# Fitting a nanobody to a Knr4/Smi1-like domain

A surface that mixes greasy side chains with acidic ones sets a binder two tasks: it must cover the nonpolar groups closely, and it must compensate any polar groups that it strips of water. The site considered here, on a Knr4/Smi1-like domain-containing protein from Bacillota, poses both. All structures and changes in binding described below come from computation on predicted interfaces, and none is measured.

Target sequence: MSFNLMSLQAMEKSKGYFQNRNALLTEFPEYFTDEDIEEMKDERIKPYLFNKKWIPFAEYCDSCFLMLDFDPAKEGKEGQIICYIHDPDEVIYAAESLTKLIEGIMEEIE

Starting nanobody (VHH): QVQLQESGGGLVQPGGSLRLSCAASGTLFSLHTMGWYRQAPGKERELVASILLFRRTKYAESVEGRFTISRDNVKNTLYLQMNSLKPEDTAMYYCRDEDVGSWGQGTQVTVSS

Predicted complex (target, then binder):
Amino acid sequence: MSFNLMSLQAMEKSKGYFQNRNALLTEFPEYFTDEDIEEMKDERIKPYLFNKKWIPFAEYCDSCFLMLDFDPAKEGKEGQIICYIHDPDEVIYAAESLTKLIEGIMEEIE
Amino acid sequence: QVQLQESGGGLVQPGGSLRLSCAASGTLFSLHTMGWYRQAPGKERELVASILLFRRTKYAESVEGRFTISRDNVKNTLYLQMNSLKPEDTAMYYCRDEDVGSWGQGTQVTVSS
Repeated sequence: MSFNLMSLQAMEKSKGYFQNRNALLTEFPEYFTDEDIEEMKDERIKPYLFNKKWIPFAEYCDSCFLMLDFDPAKEGKEGQIICYIHDPDEVIYAAESLTKLIEGIMEEIE
Repeated sequence: QVQLQESGGGLVQPGGSLRLSCAASGTLFSLHTMGWYRQAPGKERELVASILLFRRTKYAESVEGRFTISRDNVKNTLYLQMNSLKPEDTAMYYCRDEDVGSWGQGTQVTVSS
């Protein structure tokens, strides 16, 4: 597994696309059927595609962004790590915190 | 140090169905590409299906339309639903974590009348 920290310029560009609005998955019926939304359901993550409190900080697997989530759902934690991937668009849970993400990466190395 | 444990194999008649499970013990399961492989006696191990994240799936041509790979990121479990089974699907089936290169021990699937 590998990811790259984003430059400040990349973070500003990503922030312009991700943080300008709060938008639910249901607002994009061309991309998400009700079945897709149910399959993506995770009680730690609110069902948005874009959320002003999701802060991109790293790229993972070329089309994936790791984000700090400061607006978690009921079972989530503030500062948890989520992943956005483009094509097809998905938002998934990655780790409980930045510390836990780093610990998990270190476990994979050795 | 990802450990993988397959289950759900068994003996089934042609046309039948089985669901394989693979329990994973890693902390970053949801970020990993996971795969199912199979190996019949005297043959090389071959990829059956893979899944990246939730919806990026690939299938071997021989199983497309009959097999479905899926995952549960809360339970850290990978699945393979096998429908319309044929005798040529008989093999040992293995779960693999593609990001760390770990393999499970395998579960035997036997399709015979």

Residues are numbered sequentially along each chain, without an antibody numbering scheme. At the start, the binder's first recognition loop, CDR1, lies against target strand and helix residues, including Tyr60, Ala94 and Leu101. CDR2 meets the target's Ile85 to Ile92 stretch, and CDR3 reaches target Tyr60 and Glu108. Each design is made from, and compared with, the best so far, called the working design.

## Design 1

After p.Val100Ile in CDR3, the binder is predicted to bind about as before. Both side chains rest against target Glu108, and the extra carbon finds no new partner. The starting sequence remains the working design.

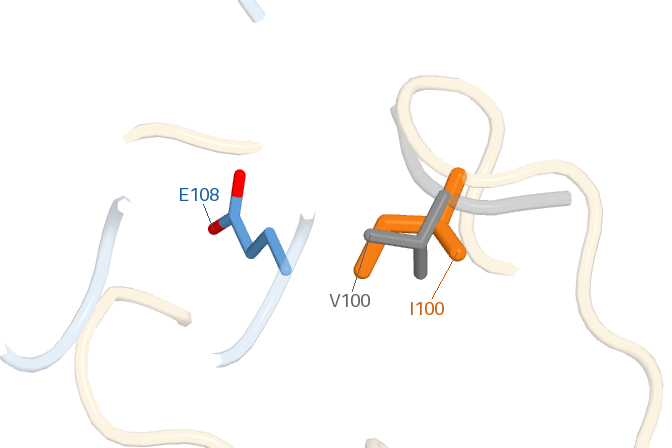
The p.Val100Ile substitution beside target Glu108, with the old side chain gray, the new one orange and the target blue. Throughout, dashed lines are the polar contacts of just the one model drawn; only those that persist from model to model count as bonds in the text.

## Design 2

For p.Leu28Met, p.Leu31Asp and p.Arg56Gly, the prediction is looser binding. In CDR1, Leu28 normally lies against target Leu101, Gly104 and Ile105, and Leu31 against target Met1, Tyr60, Cys83 and Ala94. In CDR2, Arg56 hydrogen-bonds to the target backbone at His86 and Asp87. Burying aspartate among nonpolar groups is plausibly costly, but the variant cannot be placed reliably, and no single cause is isolated. It is discarded.

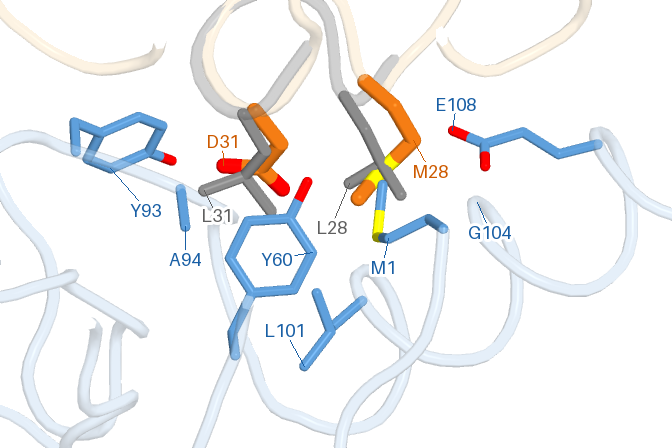
Substitutions p.Leu31Asp and p.Leu28Met, laid onto the earlier pose near target Met1, Tyr60 and Leu101.

## Design 3

If p.Leu31Thr, p.Arg55Gly and p.Asp99Trp are made, the working design is expected to remain the better binder. Threonine brings a hydroxyl into CDR1's nonpolar contact, glycine removes the CDR2 side chain that forms a salt bridge with target Asp36, and tryptophan replaces CDR3's hydrogen-bond partner for target Tyr60. Any could matter, and the new binding geometry is uncertain.

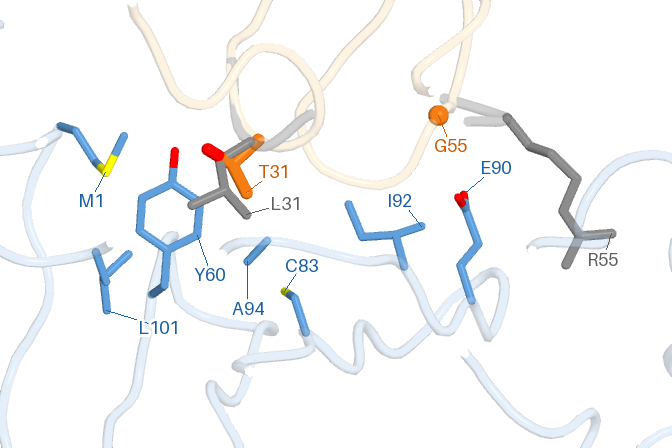
Substitutions p.Leu31Thr and p.Arg55Gly, laid onto the earlier pose near target Tyr60, Cys83 and Glu90.

## Design 4

Given p.Leu31Tyr and p.Leu53Ile, the variant is expected to fall short of the working design. Tyrosine may be too bulky for the space beside target Cys83 and Ala94, while isoleucine reshapes a CDR2 contact with target Ile85 and Ile92. No dependable arrangement emerges, and neither substitution is kept.

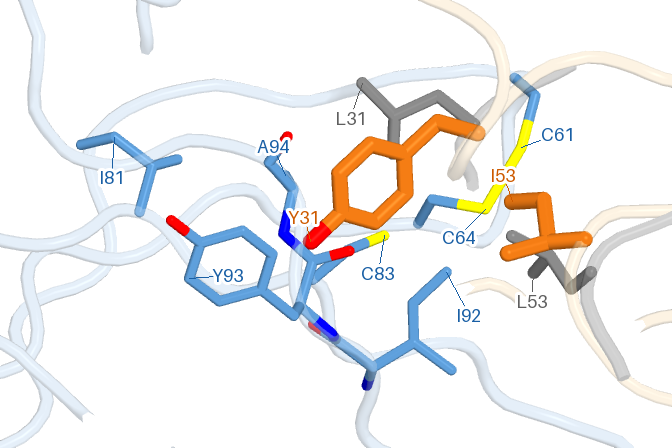
Substitutions p.Leu31Tyr and p.Leu53Ile, laid onto the earlier pose near target Cys83, Ile92 and Ala94.

## Design 5

Following p.Leu31Ile, the target is predicted to be bound better. Isoleucine keeps the contacts with target Met1, Tyr60 and Ala94, and its backbone still hydrogen-bonds to Tyr60. Target Cys83 now meets binder Leu53 instead, binder Leu52 reaches target Ile85, and binder Gln1 bonds to target Glu107, backbone to backbone. Moving a branch point while preserving size and hydrophobicity seems to let the nanobody settle differently. This becomes the working design.

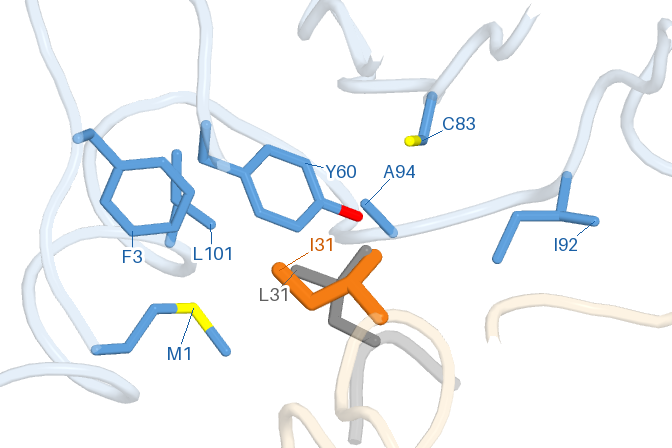
The p.Leu31Ile substitution among target Met1, Tyr60, Cys83 and Ala94.

## Design 6

After p.Thr27Ser, p.Phe54Leu and p.Val100Leu, the modelled binder likely binds tighter. The contacts do not explain why. Binder residue 27 still only grazes the target, residue 54 keeps its backbone bond to target Glu90 and its contact with Ile92, and residue 100 stays against target Glu108. Binder Arg56 even loses a bond to the backbone of target Asp62. All three substitutions are carried forward.

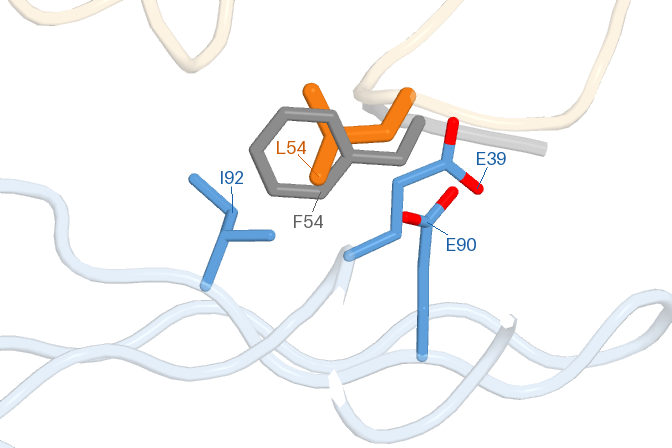
The p.Phe54Leu substitution beside target Glu39, Glu90 and Ile92.

## Design 7

For p.Ser30Trp, p.Leu53Asn and p.Arg56Asn, the computed outcome is far looser binding. Binder Ser30 ordinarily hydrogen-bonds to the backbone of target Tyr93, a close approach that tryptophan may obstruct. The asparagines replace CDR2 side chains that both touch target Ile85, and one removes a positive charge. The variant's placement is unresolved, and it is set aside.

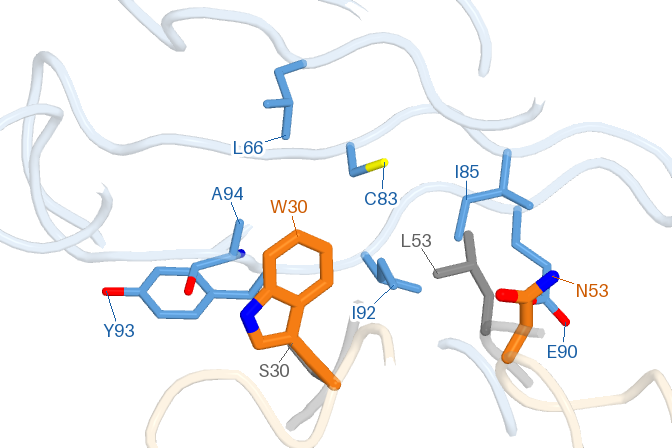
Substitutions p.Ser30Trp and p.Leu53Asn near target Ile85, Ile92 and Tyr93.

## Design 8

If p.Leu52Ile and p.Leu54Ile are made in CDR2, the working design is predicted to be roughly matched. Binder residue 52 keeps target Ile85 but loses Cys61 and Cys64, while binder residue 54 adds packing against target Glu39 and Glu90. Binder Arg56 and Asp99 gain contacts with target Pro88 and Tyr60, respectively. Gains and losses may cancel, and the working design stands.

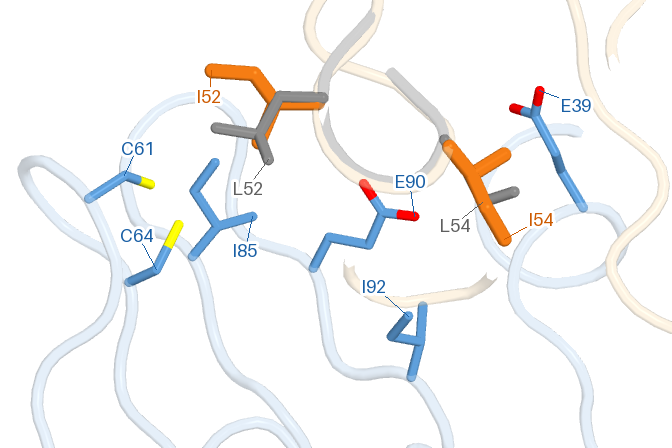
Substitutions p.Leu54Ile and p.Leu52Ile near target Glu39, Ile85 and Glu90.

## Design 9

Given p.Ser30Asp, p.Leu54Ser and p.Arg55Pro, the variant is expected to fall far short of the working design. Binder Arg55 pairs with target Asp36 and uses its backbone to bond to target Glu90. Proline has neither the charge nor a backbone NH, and aspartate adds negative charge near an acidic target. These are plausible causes only, since no trustworthy complex is obtained. Nothing is retained.

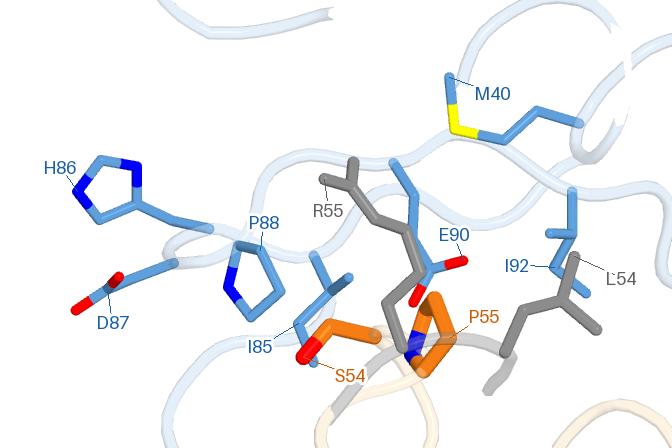
Substitutions p.Arg55Pro and p.Leu54Ser, laid onto the earlier pose near target Met40, Pro88 and Glu90.

## Design 10

Following p.Leu28Ile, the target is predicted to be bound less well. The CDR1 side chain still meets target Gly104 and Ile105 but exchanges Leu101 for Glu108. A new hydrogen bond from binder Ser27 to target Glu107 apparently does not compensate. Branching next to the backbone may fit this helix poorly, and leucine stays.

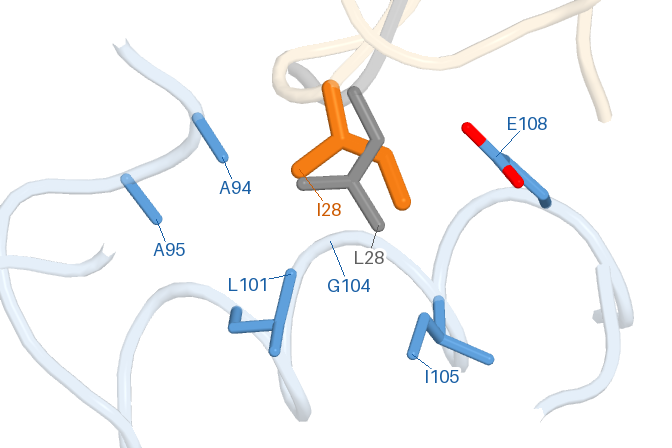
The p.Leu28Ile substitution beside target Leu101, Gly104, Ile105 and Glu108.

## Design 11

After p.Ser27Asp, the binder is predicted to bind more loosely. Serine only skims target Ala94, Gly104 and Glu107, but aspartate puts a carboxylate close to that of Glu107. Repulsion is the likely cost, so even a marginal CDR1 position can be sensitive to charge. Serine is retained.

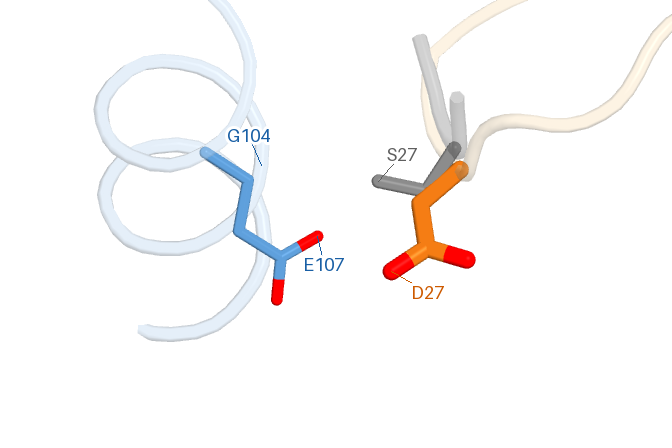
The p.Ser27Asp substitution beside target Gly104 and Glu107.

## Design 12

For p.Arg55Gly, p.Arg56Gly and p.Glu98Asp, the prediction is much looser binding. The two arginines normally hold the target loop from His86 to Asp89, whereas binder Glu98 has no lasting contact. Losing both cations and making CDR2 more flexible is the likelier explanation, although the variant cannot be positioned with confidence. The working design is unchanged.

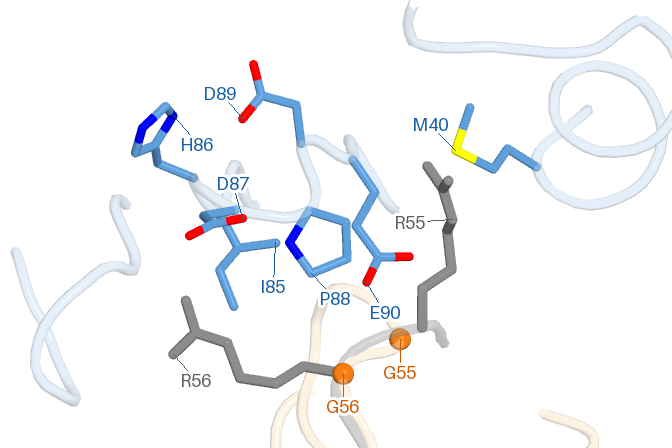
Substitutions p.Arg55Gly and p.Arg56Gly, laid onto the earlier pose near target Met40 and Ile85 through Glu90.

## Design 13

If p.Leu28Gly, p.Ile31Leu and p.Leu52Val are made, the working design is expected to remain the better binder by a wide margin. Glycine removes the side chain covering target Leu101 and Ile105, leucine reverses the substitution of design 5, and valine shortens the reach toward target Cys61, Cys64 and Ile85. Lost nonpolar packing is a reasonable inference, with no reliable structure to confirm it.

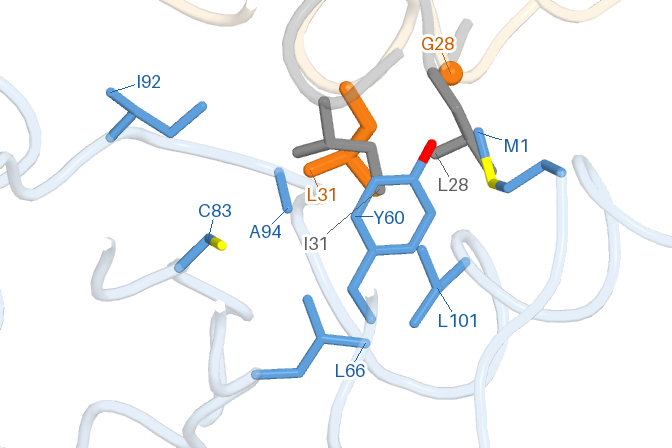
Substitutions p.Ile31Leu and p.Leu28Gly near target Met1, Tyr60, Ala94 and Leu101.

## Design 14

Given p.Arg55Val, the variant is expected to bind less well than the working design. Valine keeps the backbone bond and packing with target Glu90 but loses the salt bridge to Asp36, the bond to the Asp89 backbone and the contacts with Met40 and Pro88. Neighbouring binder Arg56 also releases target His86 and Asp87. Arginine's length and charge thus appear to anchor this part of CDR2, and it stays.

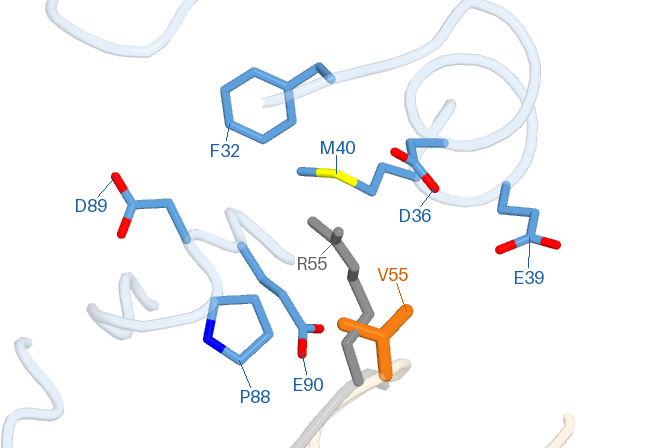
The p.Arg55Val substitution among target Asp36, Met40, Pro88 and Glu90.

## Design 15

Following p.Leu28Val, modelled binding to the target is weaker. Valine touches the same target residues, Leu101, Gly104 and Ile105, so the contacts alone give no explanation. Like isoleucine, however, it branches at the beta carbon, which suggests that leucine's more distant branch fits better. The substitution is dropped.

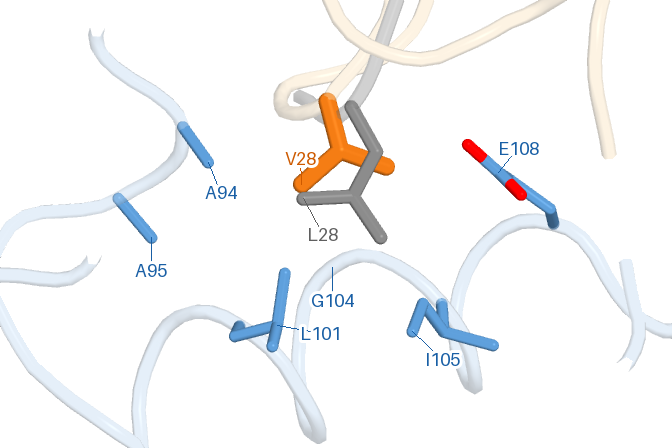
The p.Leu28Val substitution beside target Leu101, Gly104 and Ile105.

## Design 16

After p.Leu53Gly and p.Arg56Lys, the binder is predicted to bind far more tightly. Glycine gives up leucine's packing with target Cys83, Ile85, Glu90 and Ile92. Lysine keeps the bonds to the target backbone at His86 and Asp87, losing Ser63 and Ile85 but gaining Pro88. Binder Ser27 also bonds to target Glu107. Less bulk and more backbone freedom may help CDR2 settle, though neither substitution can be credited alone. Both enter the working design.

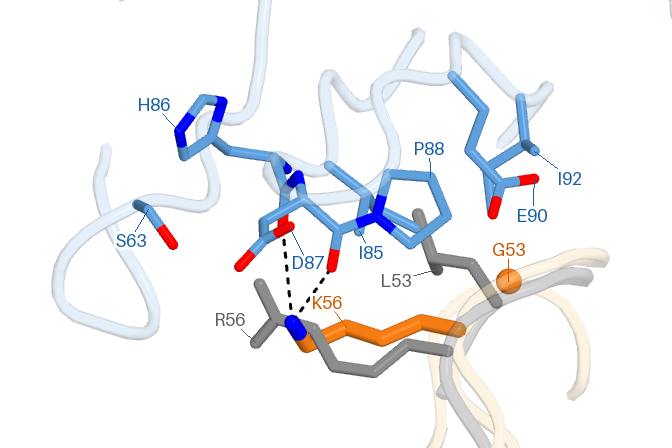
Substitutions p.Arg56Lys and p.Leu53Gly near target Ile85, His86, Asp87 and Pro88.

## Design 17

For p.Leu54Ile, computed binding is about level with the working design. Isoleucine adds contacts with target Glu39 and Met40 and keeps the backbone bond to Glu90. That bond may matter more here than the exact shape of the side chain. Leucine remains.

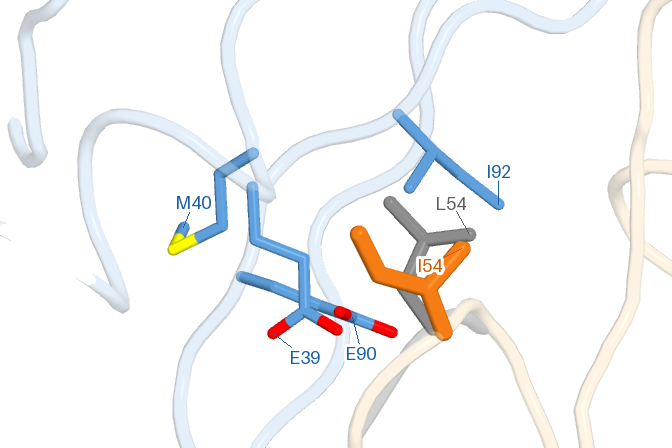
The p.Leu54Ile substitution beside target Glu39, Met40, Glu90 and Ile92.

## Design 18

If p.Leu52Ala is made, the working design is expected to be about equalled. Alanine scarcely reaches target Ile85, binder His32 leaves target Met1, and binder Lys56 loses its bond to target Asp87. In exchange, binder His32 and Thr33 bond to target Tyr60 and Ser63, respectively. The interface seems to absorb the loss by rearranging, and the substitution is not adopted.

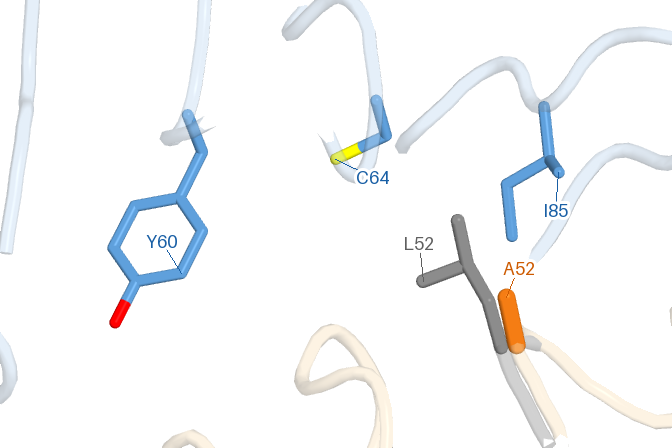
The p.Leu52Ala substitution beside target Tyr60, Cys64 and Ile85.

## Design 19

Given p.His32Arg and p.Lys56Tyr, the variant is expected to fall short of the working design. In CDR1, arginine forms a salt bridge with target Glu108 but gives up histidine's packing there and against Met1. In CDR2, tyrosine keeps target Pro88 but loses the bonds to the His86 and Asp87 backbone. Either loss could outweigh the new ion pair, and neither substitution is kept.

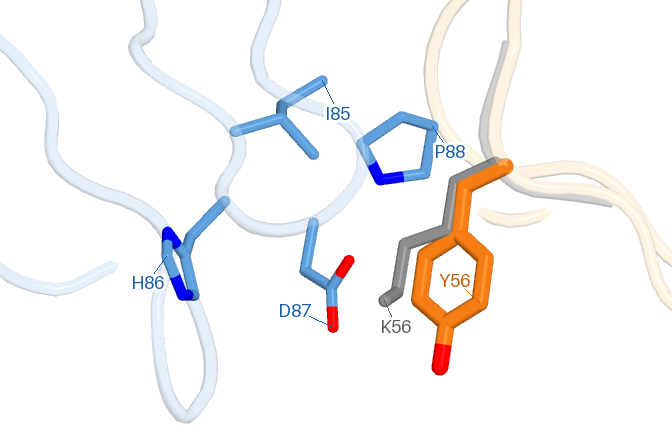
The p.Lys56Tyr substitution beside target Ile85, His86, Asp87 and Pro88.

## The final design and the target's preferences

Design 16 is the best overall, with a confidently modelled interface and far better predicted binding than the start. It carries p.Thr27Ser, p.Leu31Ile, p.Leu53Gly, p.Phe54Leu, p.Arg56Lys and p.Val100Leu.

Final sequence: QVQLQESGGGLVQPGGSLRLSCAASGSLFSIHTMGWYRQAPGKERELVASILGLRKTKYAESVEGRFTISRDNVKNTLYLQMNSLKPEDTAMYYCRDEDLGSWGQGTQVTVSS

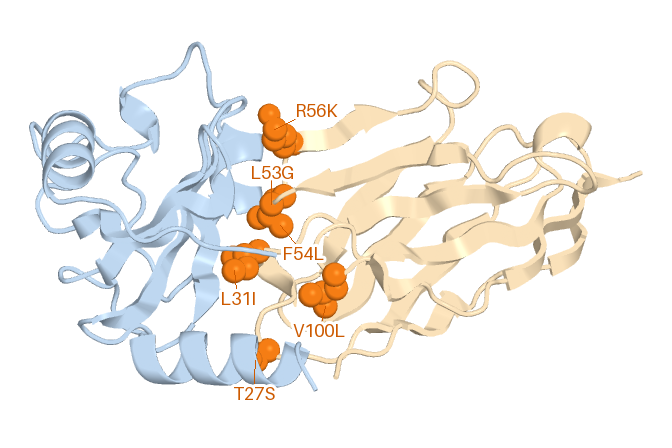
The whole final complex, with the target pale blue, the binder pale orange and side chains that differ from the start as orange spheres.

In CDR1, the predictions favor aliphatic side chains of particular shape: leucine at 28 against the target helix bearing Leu101 and Ile105, and isoleucine at 31 against target Met1 and Ala94. Binder Ser30 and His32 add hydrogen bonds to the target's Tyr93 backbone and Glu108, though neither is varied alone.

In CDR2, they favor long cations at the acidic loop: arginine at 55 to reach target Asp36, and lysine at 56, accompanied by glycine at 53, to hold the target backbone at His86 and Asp87. Binder positions 52, 54 and 100 are more forgiving, each accepting several nonpolar side chains.

The predictions disfavor aspartate at binder position 27, beta-branching at 28 and loss of arginine at 55. Less certainly, because the evidence comes from combined substitutions, they also disfavor polar or bulky residues at 31, large or acidic ones at 30, and uncharged ones at 56.